Nanobody variants against a bacterial DUF2188 domain-containing protein

The target is a DUF2188 domain-containing protein from Bacteria.

Target sequence: MVSDAVELFVLRNGDRWTVMSDGIVRGRFDYKIDAEEAAIRMAKGARAKGRPSGVMSPDGGSQMRQVWPN

Starting nanobody, numbered straight along the chain: DVQLVESGGGLVQAGGSLRLSCAASGFTVSTAFMYWGRQAPGKGREWVSGIFGDDGITAYASSVKGRFTISRDNAKNTLYLQMNNLKPEDTALYYCVKFGFDGIGPITDGDDLAYWGQGTQVTVSS

Modelled complex:
């Protein structure tokens, strides 16, 4: 059975942080590290259900980087 | 009404290039959170590249980084994907996606909606 891949994006929104996937907001957090932790948990959950997954997060540059799997 | 219309797909030999367009209406591309996804025959959908918010921060899947470039043109309200050094494994239906979240103001429950284009076929022959 072939499943859609899911990528979790950790994105800044003003003074807060969001986790997004499939074009949808999945969670909202006060701190980047909490958003990253939640995104990794979601990505691991997706893999447990047979969906390939990963997490992208900004590092201060103009491009995001993969923070999980690392 | 949010509409996304992809174009620019076609048949190309390996090593070739194509530029995909996602013509947008109903919102402003320059501040939106958008990405390109693709689906190869017999496979699940996967993300390819994204550009997010007015900062224009970008992301690329490892399989396309260095070969594909995402960009947008505010005057034409259009998202682009420049694809260079194409490989047979890049063969897929390519589609653009807009996050319901626009990056302007507080996040609301309505910002959980996503908008999808119908896609444009890219076929890379060996």
């Amino acid at each position: 059975m072939v499943s859609d891949a899911v990528e979790l994006f950790v994105l800044r929104n003003g003074d807060r942080w969001t986790v997004m996937s499939d074009g949808i907001v999945r969670g909202r957090f006060d701190y980047k590290i909490d958003a990253e932790e939640a995104a990794i948990r979601m990505a691991k959950g997706a893999r447990a259900k047979g969906r390939p997954s990963g997490v992208m997060s900004p590092d201060g540059g103009s491009q995001m980087r993969q923070v999980w799997p690392n | 009404d949010v509409q996304l219309v992809e174009s620019g797909g076609g048949l190309v030999q390996a090593g070739g290039s194509l530029r995909l367009s996602c013509a947008a209406s109903g919102f402003t591309v320059s501040t939106a959170f958008m990405y390109w996804g693709r689906q190869a025959p017999g496979k699940g959908r996967e993300w390819v590249s994204g550009i997010f918010g007015d900062d224009g921060i970008t992301a690329y899947a490892s399989s396309v980084k260095g070969r594909f470039t995402i960009s947008r043109d505010n005057a034409k309200n259009t998202l682009y994907l420049q694809m260079n050094n194409l490989k047979p494994e890049d063969t897929a239906l390519y589609y653009c996606v807009k996050f319901g979240f626009d990056g302007i103001g507080p996040i609301t429950d309505g910002d959980d909606l996503a908008y999808w284009g119908q896609g444009t076929q890219v076929t890379v022959s060996s």

Every structure and every verdict on binding here is computed, and nothing has been tested in the laboratory.

1. What does G to A at position 103, in CDR3, do to the starting design, which is the first parent (the best design so far)? Prediction: computed binding goes down, and the parent stays. G103 lies near the target's N13 without firm contact, and A103 loses even that. Alanine adds only a methyl group, so this stretch of the loop may have little room for a side chain.

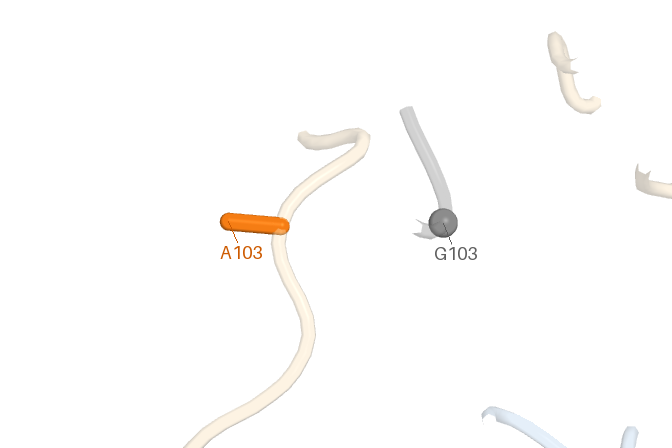
G to A at position 103, old side chain gray and new one orange, with the earlier binder laid onto the new pose and no target residue (blue) close enough to be drawn. Only one of the repeated predictions is pictured each time, with dashes for its possible hydrogen bonds; the text counts only contacts that most of the models share.

2. How does the parent take three replacements together: Y to W at position 35 in CDR1, I to K at 57 in CDR2 and T to H at 108 in CDR3? Prediction: computed binding goes down sharply, and the parent stays. I57 packs against the target's P58, Q63 and M64, while Y35 and T108 sit only near D22, G23 and R28. The model finds no reliable placement for the variant, so there are no new contacts to compare. Lysine's charge in place of a greasy side chain may contribute, but the three changes can't be separated.

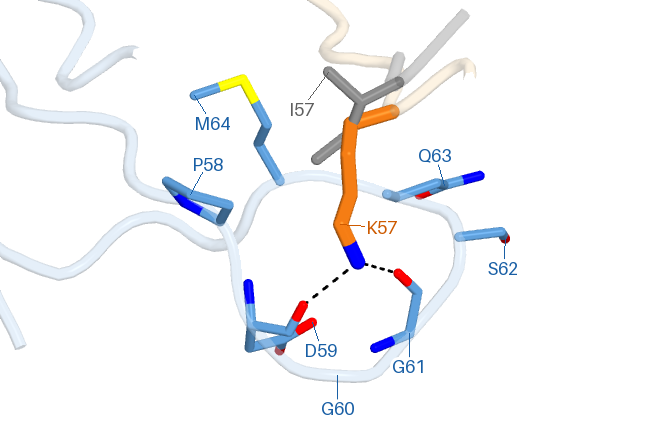
I to K at position 57, beside the target's P58, Q63 and M64.

3. What follows from Y to F at position 35, T to R at 58 and F to Y at 101 in CDR3? Prediction: computed binding goes down sharply, and the parent stays. Y101 keeps its packing on the target's N13 and M20 and adds a hydrogen bond to N13. R58 keeps the backbone pairing with S62 and M64 but loses the bond from the threonine side chain to the backbone of S62. F35 stays at the edge, near G23, and W47 loses its hydrogen bond to E7. Two lost hydrogen bonds probably outweigh the one gained, though that hardly accounts for so large a drop.

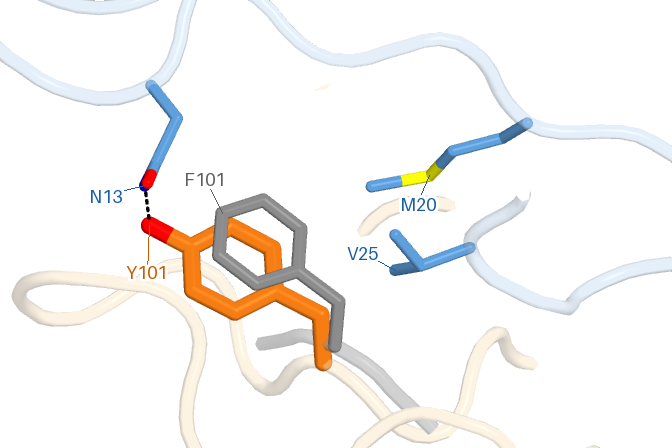
F to Y at position 101, with the target's N13, M20 and V25.

4. Does V to L at position 97, at the start of CDR3, change anything? Prediction: computed binding goes up, and this variant becomes the parent. V97 sits close to the target's G23, and L97 comes near D22 as well. Y35, which is not edited, now packs on F9. Leucine is slightly larger than valine and equally greasy, which may help fill this edge.

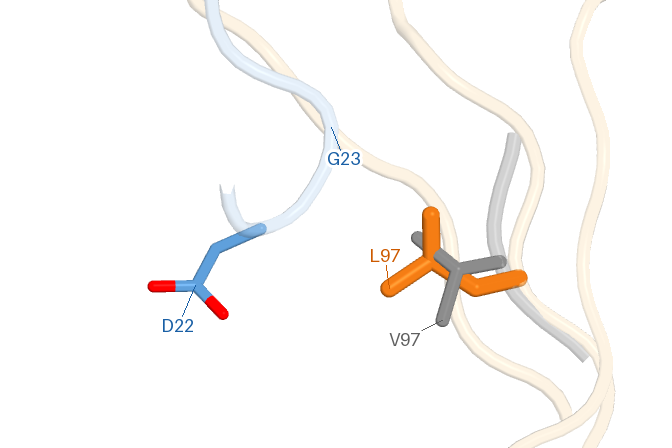
V to L at position 97, near the target's D22 and G23.

5. With L97 in place, what happens when F becomes I at position 33 in CDR1, G becomes D at 110 and L becomes A at 113, both in CDR3? Prediction: computed binding goes down sharply, and the parent stays. F33 packs on the target's L11 and M20, L113 sits near G23, and G110 touches nothing steadily. The variant has no trustworthy pose, so its contacts can't be read. Loss of the aromatic ring at 33 is one possible cause among three.

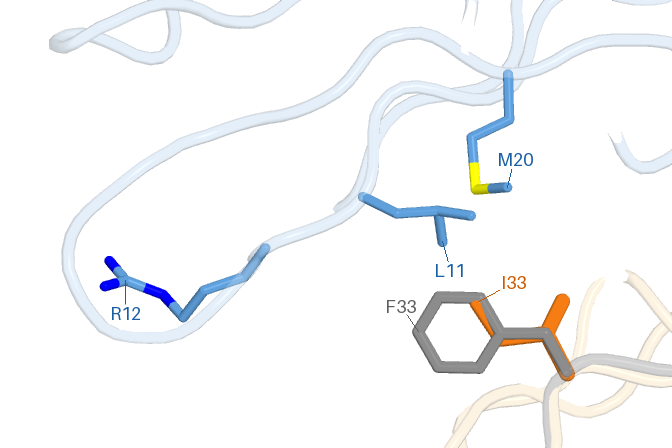
F to I at position 33, with the variant laid onto the earlier pose beside the target's L11, R12 and M20.

6. What do F to L at position 99, L to H at 113 and A to I at 114, all in CDR3, do together? Prediction: computed binding goes down, and the parent stays. L99 still packs on the target's M20 and G23 but no longer on L11. I114 keeps its place on G23, while H113 drifts out of reach. Y35 gains a hydrogen bond to the backbone of G23, and D55 a salt bridge with R12. Against that, F33 comes off M20, Y35 off F9 and R45 off D4. The lost greasy packing probably costs more than the new polar contacts return.

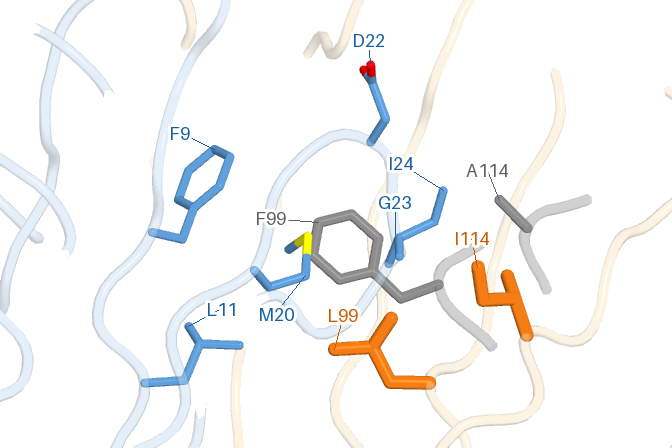
F to L at position 99 and A to I at 114, around the target's L11, M20 and G23.

7. Is G to S at position 105, in CDR3, felt at all? Prediction: computed binding holds about level, and the parent stays. Glycine and serine alike sit near the target's N13 without firm contact, and F101 gains some packing on T18. Serine is small and polar, so it is probably tolerated at this exposed edge.

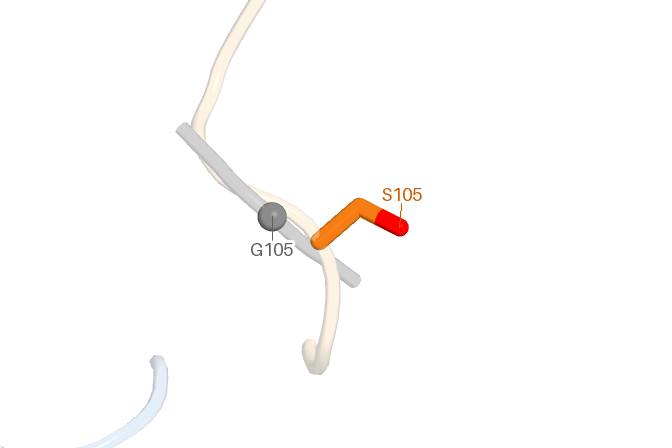
G to S at position 105, with no target residue close enough to be drawn.

8. What comes of T to N at position 58 and A to Y at 59, both in CDR2, with D to W at 111 in CDR3? Prediction: computed binding goes down sharply, and the parent stays. T58 bonds to the target's S62 and M64, A59 packs on M64, and D111 lies near G23 and V25. No dependable pose emerges, so the contacts can't say which change does the harm. Tyrosine's bulk in place of small A59 is a plausible strain.

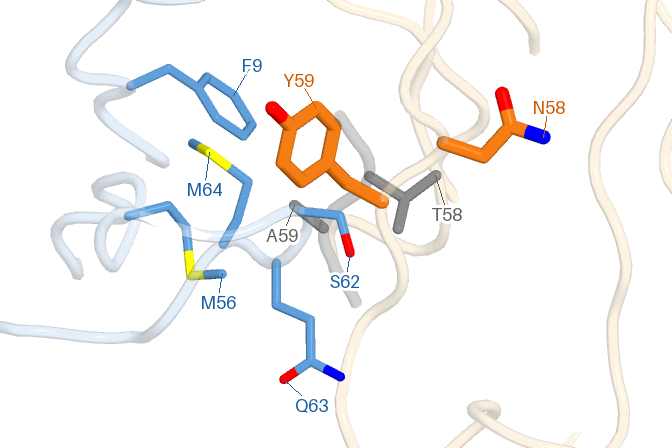
T to N at position 58 and A to Y at 59, near the target's S62, Q63 and M64.

9. How does the parent respond to F to N at position 52, A to K at 59 and A to I at 114? Prediction: computed binding goes down sharply, and the parent stays. F52 packs on the target's F9, L11 and M64, A59 also on M64, and A114 on G23. The variant can't be placed with confidence. Polar asparagine and charged lysine probably suit this greasy patch poorly, though their shares are unknown.

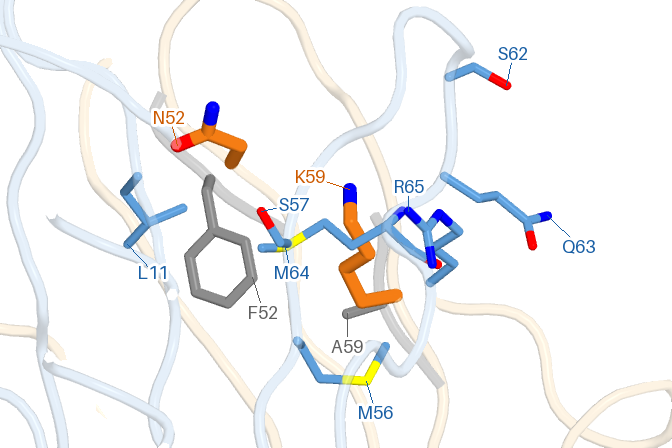
F to N at position 52 and A to K at 59, with the variant laid onto the earlier pose by the target's L11, Q63 and M64.

10. And F to D at position 52, with T to G at 58 and A to K at 114? Prediction: computed binding goes down sharply, and the parent stays. The parent's F52 lies against the target's F9, L11 and M64, T58 bonds to S62 and M64, and A114 rests on G23. Again no reliable pose is found. A negative charge facing greasy residues is a likely problem, but not one these three changes isolate.

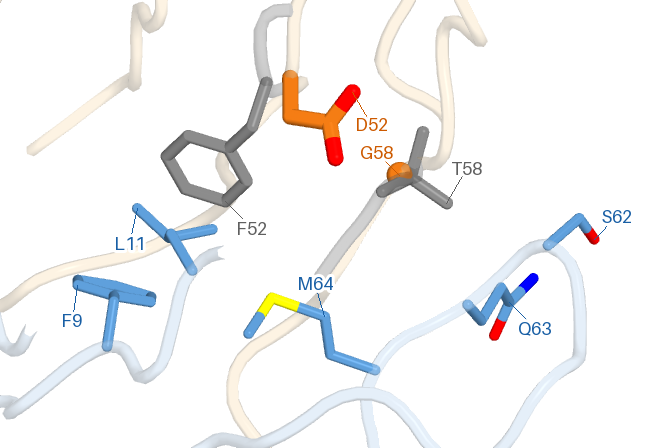
F to D at position 52 and T to G at 58, with the variant laid onto the earlier pose near the target's F9, L11, S62 and M64.

11. What do Y to F at position 35, G to A at 56 in CDR2 and G to T at 103 do? Prediction: computed binding goes down sharply, and the parent stays. F35 loses the packing on the target's F9, and T103 is no longer near N13, while A56 stays close to S62 as before. D55 gains a salt bridge with R12 and I57 packs on S62, but F33 leaves M20 and R45 loses its salt bridge with D4. Losing that charge pairing probably hurts, whichever replacement causes it.

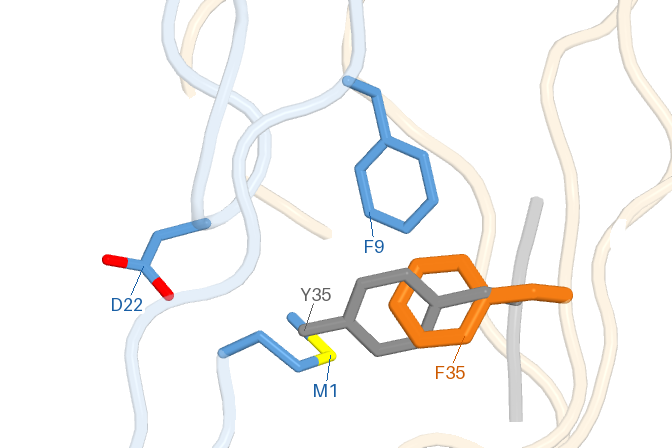
Y to F at position 35, with the target's M1, F9 and D22.

12. What happens when CDR3 takes F to S at position 99, F to W at 101 and I to S at 104? Prediction: computed binding goes up, and this variant becomes the parent. W101 keeps the target's N13, M20 and V25 and adds L11 and T18. S99 gives up L11 but still packs on M20 and G23, and its side chain bonds to the backbone of G23. S104 now comes near N13. Tryptophan's larger aromatic surface probably helps, though the gain belongs to the trio.

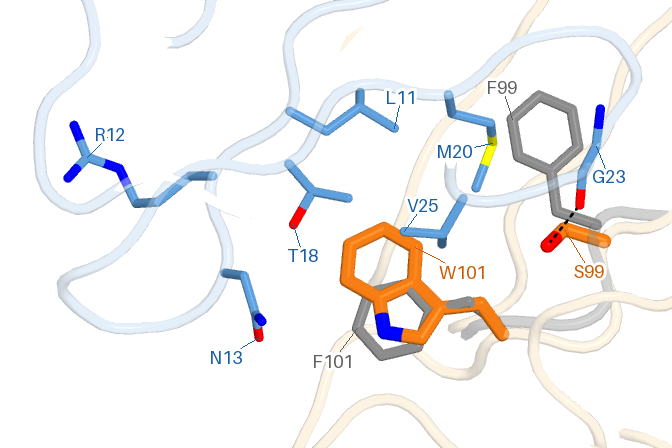
F to S at position 99 and F to W at 101, among the target's L11, N13, T18, M20, G23 and V25.

13. On this new parent, what do T to A at position 58, D to S at 111 and D to V at 112 do? Prediction: computed binding goes down, and the parent stays. A58 keeps the backbone pairing with the target's S62 and M64 but has no side chain to bond to S62. S111 moves away from G23, I24 and V25, V112 stays near I24, and W101 loses L11. The missing threonine bond is a likely part of the cost.

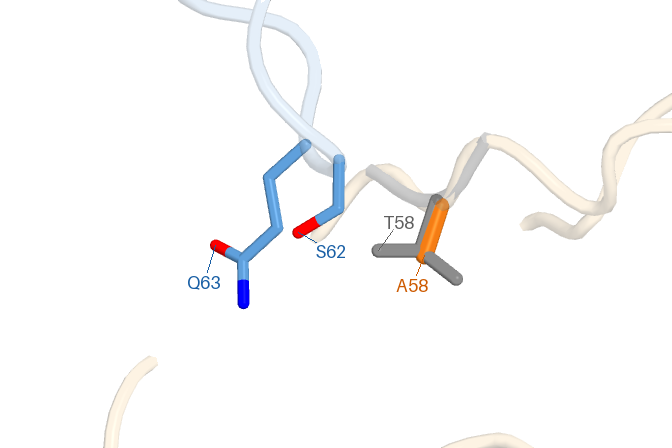
T to A at position 58, beside the target's S62 and Q63.

14. What about Y to H at position 35, I to A at 57 and I to F at 107 in CDR3? Prediction: computed binding goes down sharply, and the parent stays. Y35 packs on the target's F9 and M20, I57 on P58, Q63 and M64, and I107 on R28. The variant has no pose worth reading. Alanine offers much less greasy surface than isoleucine, which may matter at 57.

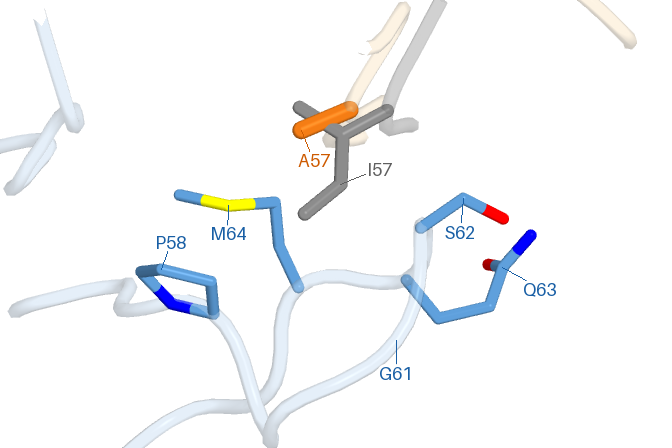
I to A at position 57, by the target's P58, Q63 and M64.

15. And T to G at position 58, A to P at 59 and I to V at 107? Prediction: computed binding goes down sharply, and the parent stays. T58 bonds to the target's S62 and M64, A59 packs on M64, and I107 packs on R28. With no credible pose, the contacts can't divide the blame. Glycine has no side chain to replace threonine's bond, which is one likely loss.

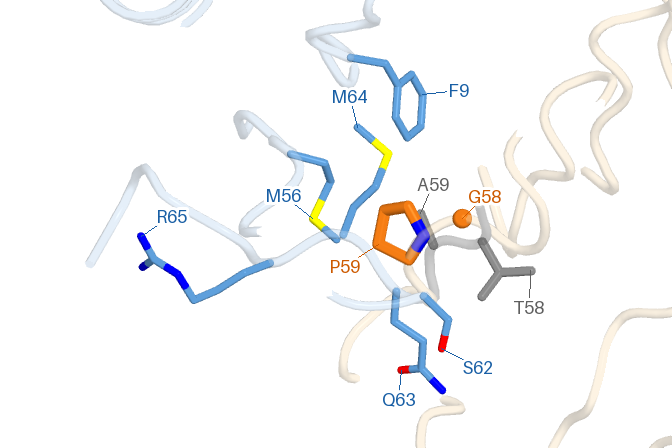
T to G at position 58 and A to P at 59, with the variant laid onto the earlier pose near the target's S62, Q63 and M64.

16. Can M stand in for F at position 52? Prediction: computed binding goes down, and the parent stays. M52 packs on the same target residues as F52, namely F9, L11 and M64, so the contacts don't explain the drop. Methionine is greasy but not aromatic, and the lost ring may be what counts.

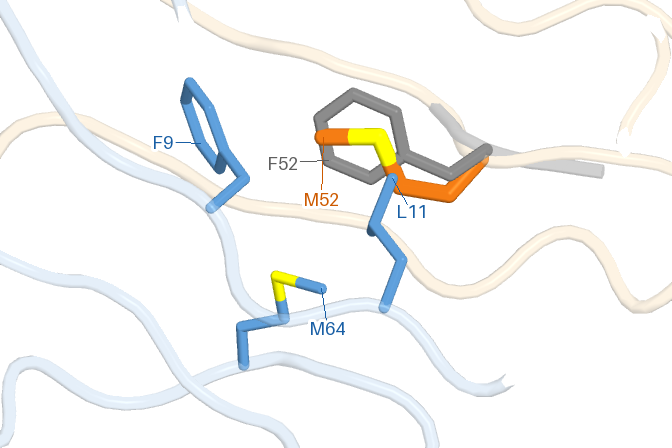
F to M at position 52, against the target's F9, L11 and M64.

17. What do F to Y at position 33, G to S at 105 and L to W at 113 bring? Prediction: computed binding goes up, and this variant becomes the parent. Y33 packs on the target's L11 and M20 just as F33 does, and W113 stays near G23 and I24 like L113. S105 remains near N13 but not R28. The contacts barely change and don't explain the gain, which can't be assigned to any one replacement.

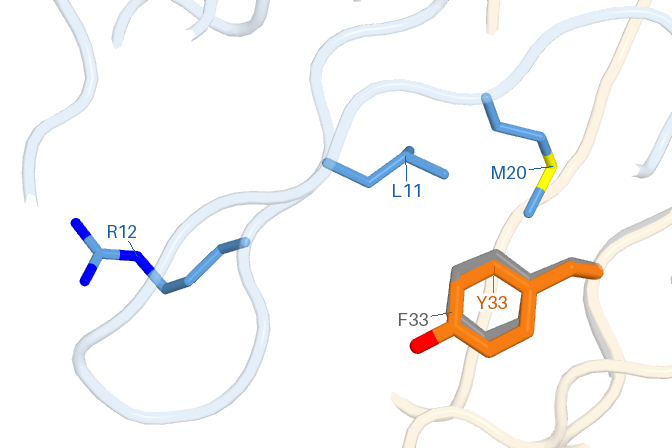
F to Y at position 33, with the target's L11, R12 and M20.

18. What does G to K at position 103 do here? Prediction: computed binding goes down sharply, and the parent stays. G103 makes a hydrogen bond from its backbone to the target's N13, and K103 has no steady contact. T58 loses its side-chain bond to S62, and D111 loses its pairing and packing with V25. New packing by Y35 on M20 and K43 on V2 doesn't make up for this. Lysine's long side chain probably disturbs a spot that suits glycine.

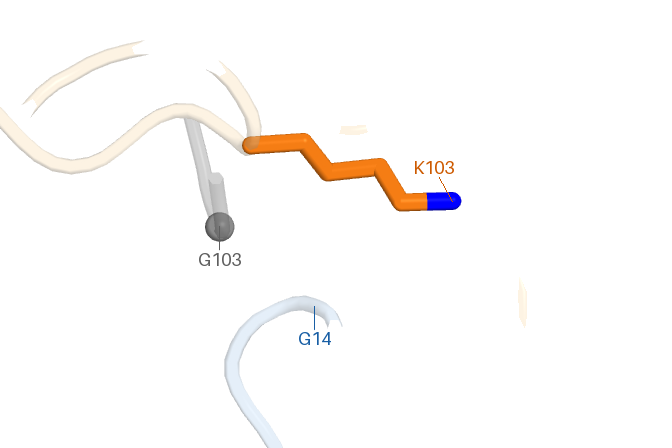
G to K at position 103, with the earlier binder laid onto the new pose and the target's G14 drawn.

The best design overall is the parent of that last variant, with computed binding far above the start. It carries Y33, L97, S99, W101, S104, S105 and W113.

Final nanobody: DVQLVESGGGLVQAGGSLRLSCAASGFTVSTAYMYWGRQAPGKGREWVSGIFGDDGITAYASSVKGRFTISRDNAKNTLYLQMNNLKPEDTALYYCLKSGWDGSSPITDGDDWAYWGQGTQVTVSS

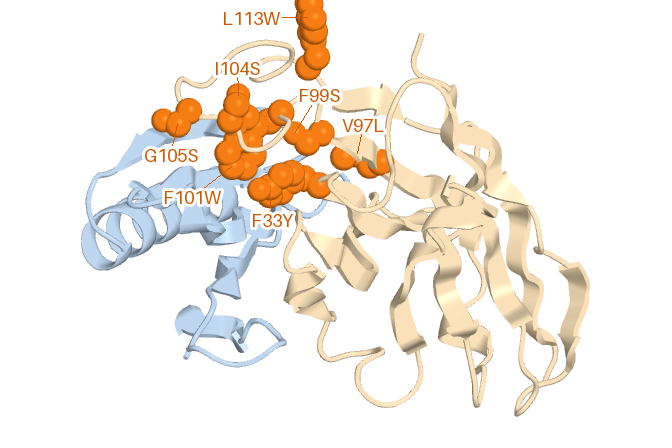
The whole final complex, target pale blue and nanobody pale orange, with the side chains that differ from the start as orange spheres.

What this target wants from a binder

The predictions favor a greasy, largely aromatic core against the target's F9, L11 and M20. Position 52 wants phenylalanine: methionine alone lowers computed binding, and asparagine and aspartate appear only in variants that fall sharply. Position 33 suits an aromatic residue, with tyrosine part of a gain and isoleucine part of a sharp loss. At 101, tryptophan comes with a gain, made alongside S99 and S104. Leucine at 97 is the clearest single improvement.

Around the target's S62 and M64, keep T58, I57 and A59. Every variant that changes any of them does worse, though always in company, so the evidence is suggestive. T58 offers a side-chain bond as well as backbone pairing, I57 a greasy surface, and A59 a small one.

Keep glycine at 103, where alanine and lysine each fail alone. Serine at 105 is harmless by itself. Y35 is also best left alone, since tryptophan, phenylalanine and histidine there all belong to variants that fall sharply.

At the edges, R45 pairs its positive charge with the target's D4, and W47 bonds to E7. Neither is ever replaced, so their worth is inferred from contacts alone. Above all, avoid placing charge or polarity against the greasy core, or bulk where the loop runs close to N13.